# Reading a nanobody interface on a DUF7673 protein, one mutation at a time

The surface this nanobody covers on its target, a bacterial DUF7673 family protein, is mostly helical. A stretch near the N-terminus presents arginines among small and hydrophobic side chains, while a loop and another helical patch from later in the chain complete the site.

Target sequence: MSTSDARLAALRRLWTVANGHSGQCKTIAKFLLGLYNGYRFPFDLTDFRTLDHTLFRGCLQVLEQDYRPELEVHDRLGIPGAQFERLAEDWGIRDHSREGAL

Starting nanobody sequence: QVQLAESGGGLVQPGGSLRLSCSASGGSFPIELMGWYRQAPGKQRELVASILMDPSSITNYADSVKGRFTISRDNVEKRVYLEMNNLKPEDTAVYYCNAVDEESDYWGQGTQVTVSS

Here is the predicted structure of the unmutated complex.
């Protein structure tokens, strides 16, 4: 079993968690949005402190894969980018590329 | 190693229904997530639905199937179901069961679903 399989498995698990309803689910959503577009959705690294150990380990595995990505995170999950956009809307996670216009 | 067994595919008319089943066996670690992907000819494999195998049972669906498909799990066995209603020709694909433990993910061999009049 390759390390790449474990990292993709972790990513799949995190996507499902991000669609839940708890505080940790929101943190995972913010993390994944940061990988999707870090300029629009910057992620505060101290938010990792709120995760249980299993979720934190999953985030580390995903970061290792995303270090030199050959595919965008949503493509690796097999989902359209529009579902990431809706994830941001559903959680109310701000698109920081538009904040300066206020 | 985790072994996945899918069943329930077939040929159905538009508007019809099918129920897919997948069971997981073997492996050294608890299964944490199960789900369904599909791949039509000439297209990339896409996520259809997934469910966490813990008591939260958090589910996720592709936008294209929301309201029509339902994923569920057996509380005792490592088994998931995909209830597919109001099927459309664009749902035609090979459907693959996916299972995830802490170390890897695993795939079934696939079951054909064909929606045609």
């Amino acid at each position: 079993m390759s390390t790449s399989d474990a990292r993709l498995a972790a990513l799949r698990r995190l996507w499902t968690v991000a669609n839940g309803h708890s505080g940790q689910c929101k943190t995972i959503a913010k993390f994944l949005l940061g990988l999707y577009n870090g300029y629009r959705f910057p992620f505060d690294l101290t938010d990792f402190r709120t995760l249980d150990h299993t979720l934190f380990r999953g985030c580390l595995q995903v970061l290792e894969q995303d270090y030199r990505p050959e595919l965008e995170v949503h493509d690796r999950l097999g989902i359209p980018g529009a579902q990431f956009e809706r994830l941001a809307e559903d959680w109310g996670i701000r698109d920081h590329s538009r904040e300066g216009a206020l | 190693q985790v072994q996945l067994a899918e069943s329930g595919g077939g040929l159905v008319q538009p508007g019809g229904s099918l129920r897919l089943s997948c069971s997981a066996s073997g492996g050294s670690f608890p299964i944490e997530l199960m789900g369904w992907y599909r791949q039509a000819p000439g297209k990339q494999r896409e996520l259809v639905a997934s469910i966490l195998m813990d008591p939260s049972s958090i589910t996720n669906y592709a936008d294209s199937v929301k309201g029509r498909f339902t994923i569920s799990r057996d509380n005792v066995e490592k088994r998931v179901y995909l209830e597919m209603n109001n099927l459309k020709p664009e749902d035609t694909a090979v459907y693959y069961c996916n299972a995830v433990d802490e170390e890897s993910d695993y795939w079934g061999q696939g079951t054909q679903v064909t929606v045609s009049s």

Numbering runs sequentially along each chain, with no antibody scheme. All structures and outcomes here come from computation, so better and worse refer to predictions rather than measured affinities.

In the starting model, the binder's E32 and D105 form salt bridges with the target's R13 and R12, respectively. The binder's L33, L52 and I58 pack around target T16, to which binder S50 makes a hydrogen bond. Framework residues reach the target's W15, N19, G78, I79, Q83 and R86.

Each candidate is a single binder mutation made on the reference, meaning the best design so far, and is compared with it.

## Candidate 1: D105->Q

The D105->Q variant is predicted to lose affinity for the target. In CDR3, D105 pairs with target R12 and packs against A9, although it also sits near the target's negatively charged D5. Glutamine removes both the attraction and the repulsion, and the complex can no longer be modelled with confidence. The salt bridge seems to be worth more than the repulsion costs, and the starting design remains the reference.

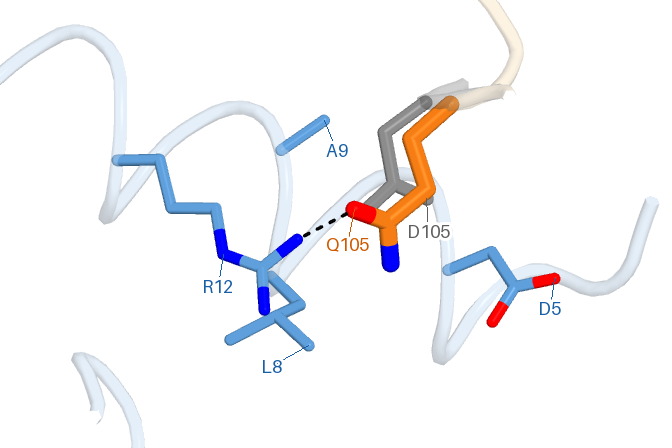
D105->Q beside target D5, L8, A9 and R12, with the old side chain in gray, the new one in orange and target residues in blue, as in all close-ups. Each close-up shows one of several predicted models, with close polar atoms joined by dashes; the description keeps to bonds found in a majority of the models.

## Candidate 2: D105->E

Introduce D105->E and what you get is a predicted improvement in binding. Glutamate keeps the salt bridge to target R12 and packs against L8 instead of A9, while the binder's S104 gains a hydrogen bond to target D5. The extra methylene plausibly lets the acid reach R12 from a more comfortable loop position. This becomes the reference.

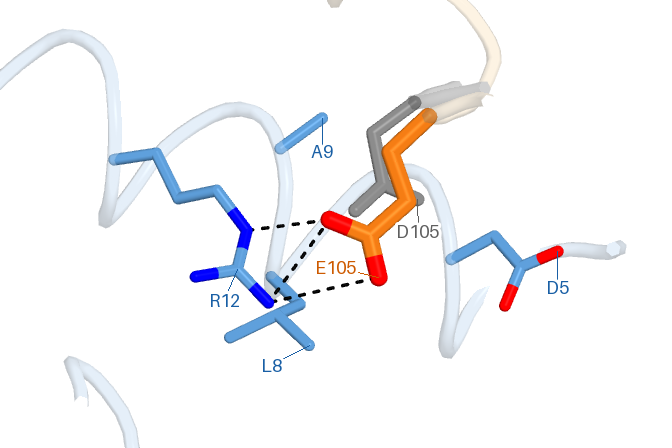
D105->E with target D5, L8, A9 and R12.

## Candidate 3: E102->L

For the binder in complex with the target, E102->L is modelled as a strongly affinity-reducing change. This CDR3 glutamate only grazes the target's A6, R13 and Q61. Leucine still brushes A6 and R13, but the bond from binder S104 to target D5 disappears. Such light contacts hardly explain so large a drop; loop shape or longer-range attraction to R13 may be involved. E102 stays.

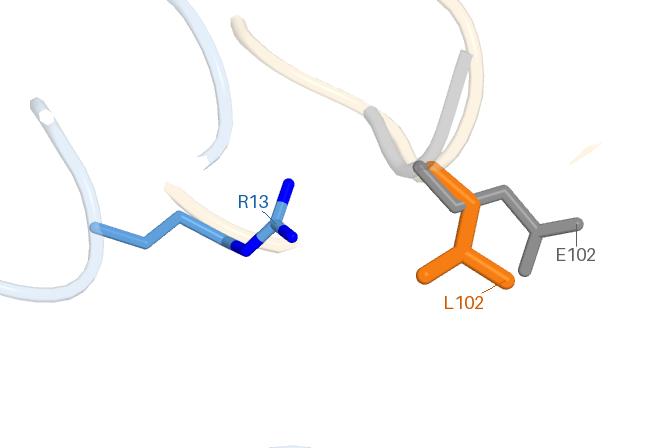
E102->L near target R13.

## Candidate 4: N98->D

Computed scoring of N98->D against the target places it far below the reference. N98, in CDR3, has only a glancing contact with target R12, and aspartate turns that into a salt bridge. However, binder Y37 gives up its hydrogen bond to R12 for one to the backbone of target L77, and binder S50 picks up R12. The binder also loses the packing of E32 on R13 and of L33 on T16.

My reading is that the new charge disturbs an arginine that was already well placed. N98 is kept.

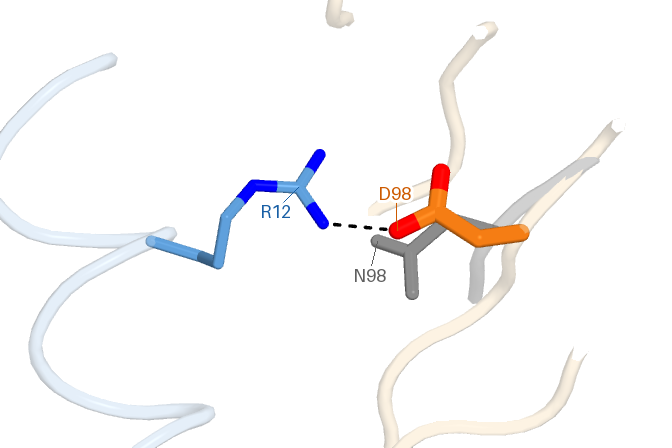
N98->D next to target R12.

## Candidate 5: E105->H

Under the E105->H variant, interaction with the target is expected to be heavily disfavoured. Glutamate supplies the salt bridge to target R12 and packing on L8, whereas histidine yields no reliable bound arrangement. Its ring cannot offer a carboxylate's negative charge, which fits the result with glutamine. The reference keeps E105.

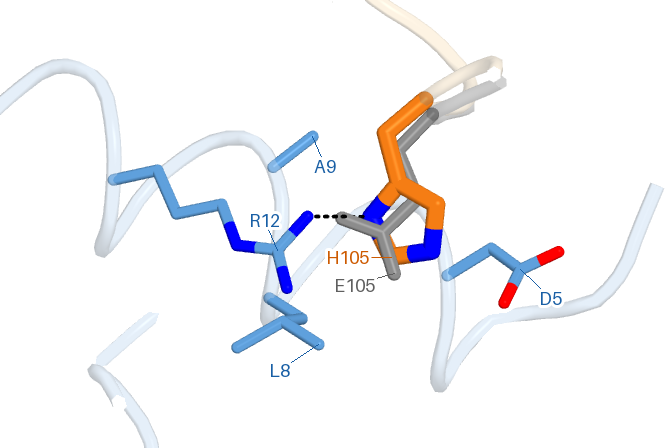
E105->H among target D5, L8, A9 and R12.

## Candidate 6: T59->G

With T59->G applied, predicted binding to the target is sharply reduced. T59, in CDR2, makes only marginal contact with target N19, yet with glycine the binder's placement becomes uncertain. Direct contacts do not account for this. Threonine suits extended backbone and glycine loosens it, so the mutation may unsettle the binder's contacting neighbours, I58 and N60. It is dropped.

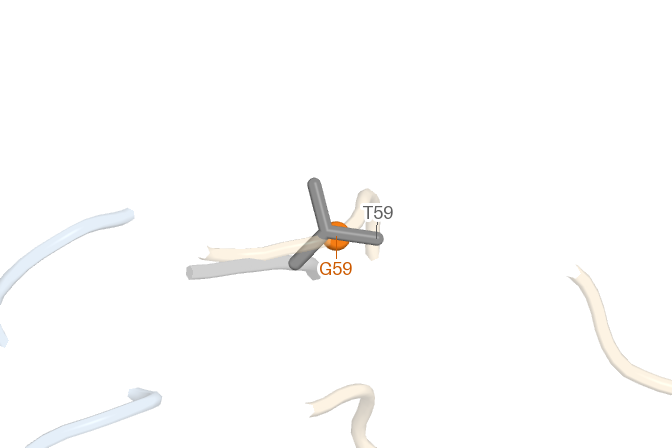
T59->G, with no target residue close enough to be drawn.

## Candidate 7: E32->Y

The E32->Y variant is expected to lose a great deal of affinity. In CDR1, E32 both packs against target R13 and forms a salt bridge with it. Tyrosine keeps only the packing. The binder's L33 and V100 also stop packing on R13, and the backbone of D101 loses its hydrogen bond to it. The acid may help hold R13 where those residues can reach it, so the reference is unchanged.

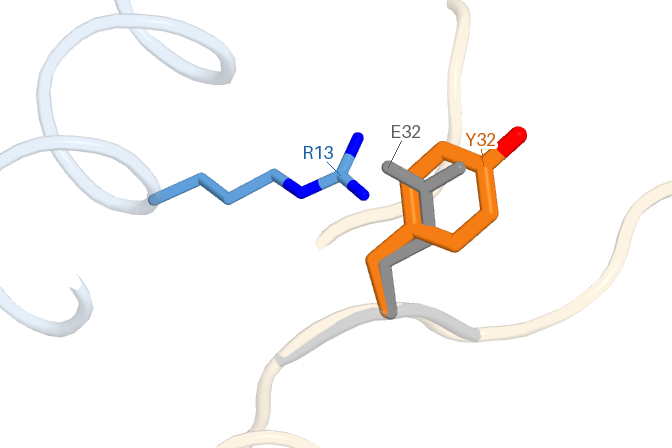
E32->Y alongside target R13.

## Candidate 8: L52->W

Introduce L52->W and the prediction is a steep decline in binding. This CDR2 leucine rests against target T16, and tryptophan leaves no trustworthy model of the complex. Both side chains are hydrophobic, so the likely problem is fitting a large, rigid indole against the helix. L52 is retained.

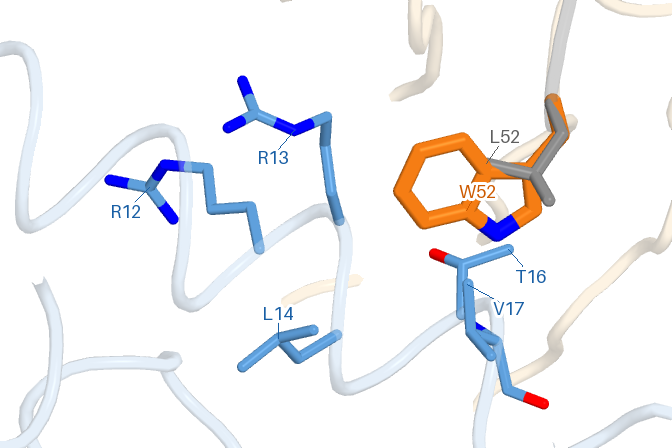
L52->W, with the variant laid onto the earlier design's pose, beside target R12, R13, L14, T16 and V17.

## Candidate 9: S104->V

In the modelled complex, S104->V is an affinity-reducing change. The CDR3 serine hydrogen bonds to target D5, while valine has no hydroxyl and merely skims A6 and A9. Next door, binder E105 trades packing on L8 for packing on R12. Light hydrophobic contact appears to be a poor substitute for the polar bond, and S104 stays.

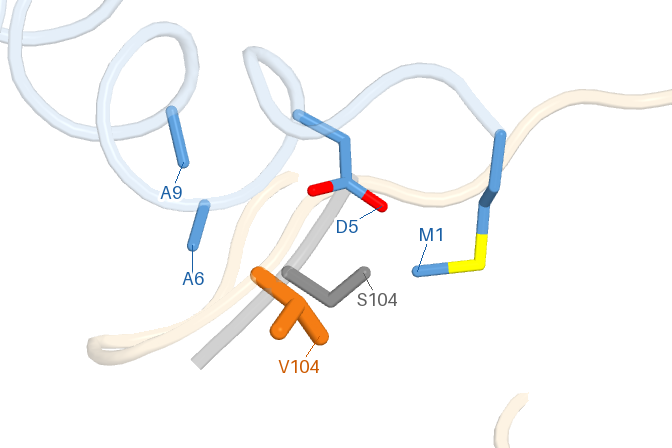
S104->V with target M1, D5, A6 and A9.

## Candidate 10: S50->N

Computed scoring puts S50->N far below the reference. Serine and asparagine both hydrogen bond to target T16 from this CDR2 position, so the differences show up elsewhere. The binder's L33 and V100 lose their packing on target R13, and D101 loses its backbone bond to it. The longer amide may keep its own bond at the price of shifting the surrounding fit. It is not carried forward.

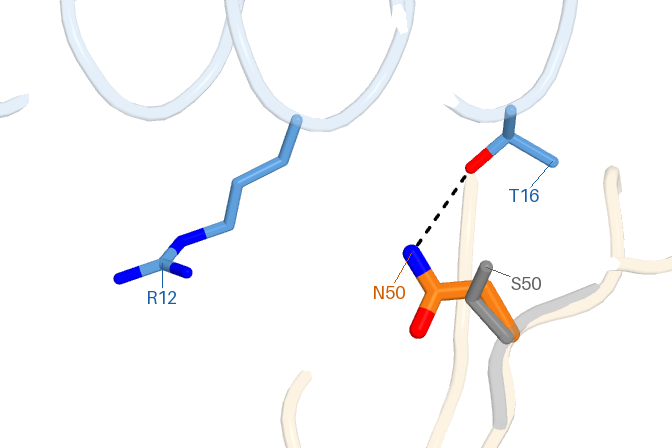
S50->N beside target R12 and T16.

## Candidate 11: S104->Y

Under S104->Y, the predicted interaction is disfavoured. Tyrosine has a hydroxyl, but it does not reproduce serine's bond to target D5 and only brushes A9. As with valine, binder E105 shifts its packing from L8 to R12. Position 104 apparently needs its donor close to the backbone, so serine remains.

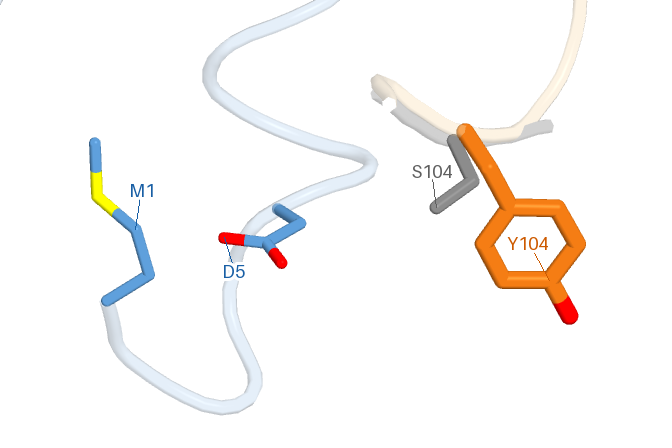
S104->Y near target M1 and D5.

## Candidate 12: V100->A

With V100->A applied, binding to the target is presumably enhanced. In CDR3, valine packs against the target's A9 and R13. Alanine keeps only A9, while over in CDR2 the binder's L52 gains packing on target V17. Trimming the side chain may let the binder settle better along the helix. This is the new reference, carrying both E105 and A100.

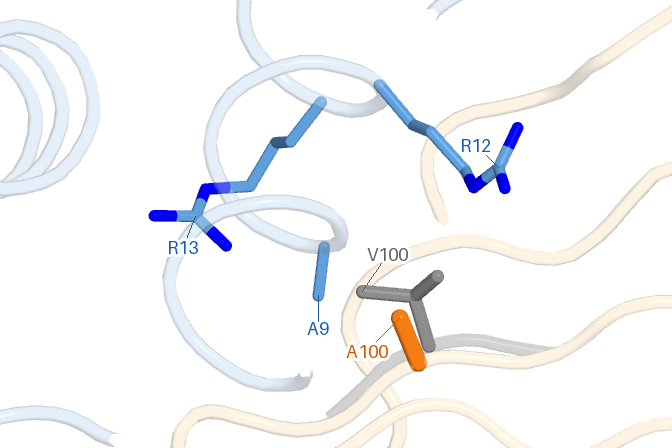
V100->A with target A9, R12 and R13.

## Candidate 13: E105->H

The E105->H variant, now built alongside A100, is predicted to lose much of the reference's affinity. Here E105 bridges to target R12 and packs on L8, but also lies near the like-charged D5. Histidine again gives no dependable pose, suggesting that the acid is needed even with D5 close by. E105 stays.

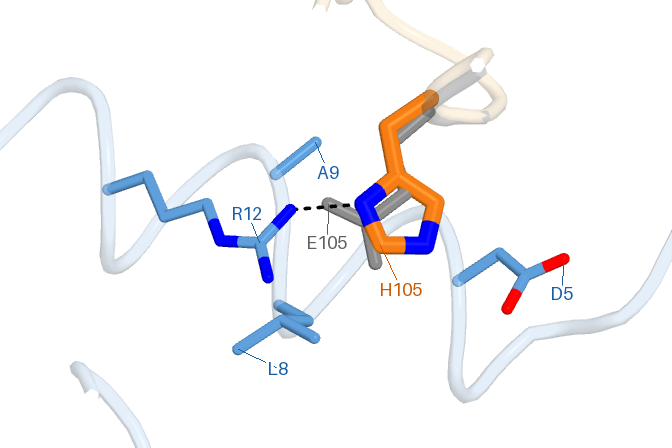
E105->H on the A100 background, with target D5, L8, A9 and R12.

## Candidate 14: E32->W

Introduce E32->W and you get a decline in predicted binding. Like tyrosine, tryptophan packs on target R13 without replacing the salt bridge, and binder L33 again loses its packing on that arginine. Aromatic rings can pair well with arginine, but neither one tried here seems to match the acid. The reference keeps E32.

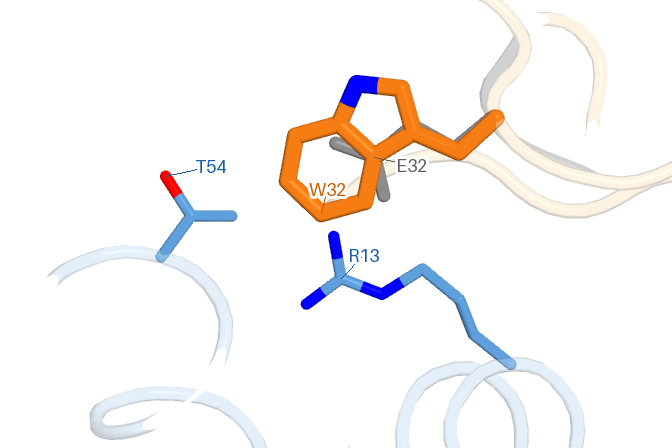
E32->W beside target R13 and T54.

## Candidate 15: I58->F

For the bound nanobody, I58->F is computed to be a strongly affinity-reducing change. In CDR2, isoleucine packs on the target's T16 and G20. Phenylalanine keeps G20 and reaches H21 and C25, but leaves T16. The binder also loses the packing of L52 on V17 and of E105 on L8. The ring seems to gain its new neighbours at the expense of the fit along the helix, and I58 stays.

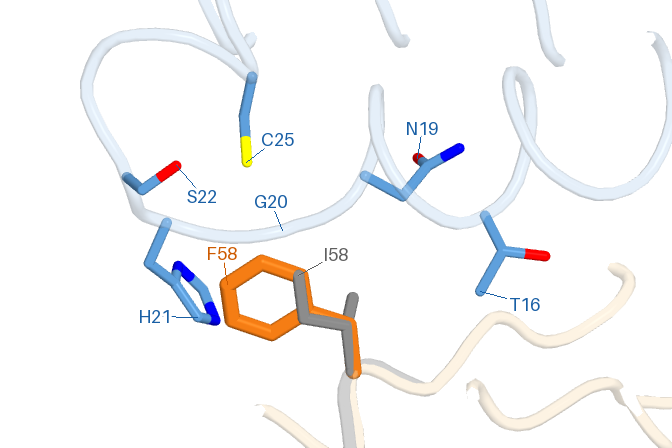
I58->F among target T16, N19, G20, H21, S22 and C25.

## Candidate 16: I51->F

Scoring of the I51->F model places it far below the reference. This CDR2 isoleucine has minimal contact with target T16, and phenylalanine makes no consistent target contact. Even so, binder N60 loses its hydrogen bond and packing with target W15, and A100 comes off A9. This position usually points into the nanobody core, so extra bulk may distort the binding face from behind. I51 is kept.

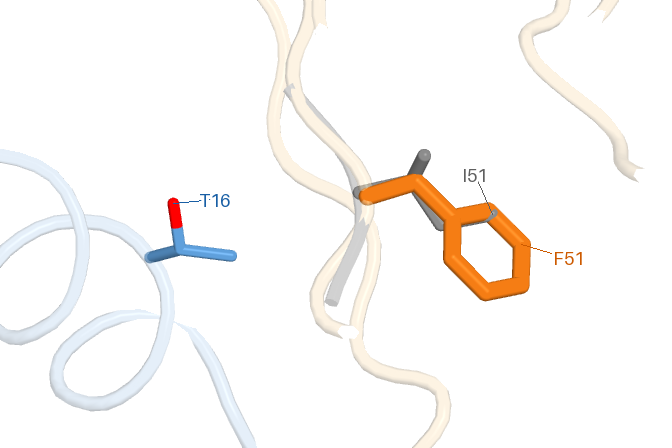
I51->F near target T16.

## Candidate 17: S50->T

Under the S50->T variant, interaction with the target is predicted to be favoured. Threonine preserves serine's hydrogen bond to target T16, while binder E32 stops packing on R13 and E105 stops packing on L8. Those contacts do not explain the gain. Possibly the added methyl steadies the hydroxyl without extending its reach as asparagine would. The mutation is carried forward.

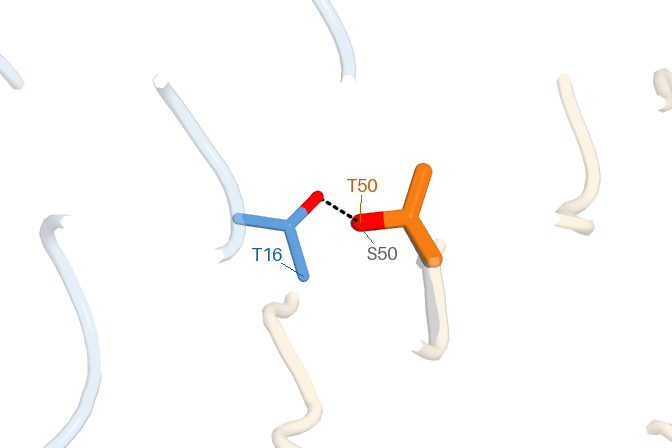
S50->T beside target T16.

## The resulting design

The best design combines D105->E, V100->A and S50->T. It is predicted to bind far better than the starting nanobody, and its interface is modelled with confidence.

Final nanobody sequence: QVQLAESGGGLVQPGGSLRLSCSASGGSFPIELMGWYRQAPGKQRELVATILMDPSSITNYADSVKGRFTISRDNVEKRVYLEMNNLKPEDTAVYYCNAADEESEYWGQGTQVTVSS

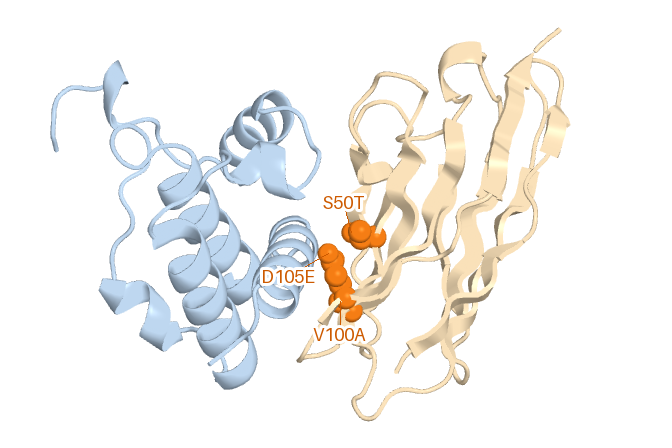
The whole final complex, with the target in pale blue, the binder in pale orange and the side chains that differ from the start as orange spheres.

## What this target wants from a binder

The predictions favour an acid at binder position 105 to pair with target R12, with glutamate ahead of aspartate. Beside it, they favour a short hydrogen bond donor, serine at 104, for target D5, and a small alanine at 100 against target A9. Around target T16, the preference is for a compact hydroxyl at 50, best supplied by threonine, and aliphatic side chains at 52 and 58. Glutamate at 32 beats both aromatics tried, although it is not among the final model's main contacts.

The rest of the modelled interface rests on binder positions that were never varied. L33 packs on the target's R12, R13 and T16, while Y37 and W107 contact R12. L47 meets the loop at G78 and I79, N60 hydrogen bonds to W15 and N19, and D63 engages Q83 and R86.

The predictions argue against losing the acid at 105, adding another at 98, using asparagine at 50 or valine at 104, and placing the tested aromatics at 32, 51, 52, 58 or 104. They also favour keeping I51, T59 and E102, a reminder that residues with little target contact can still matter a great deal.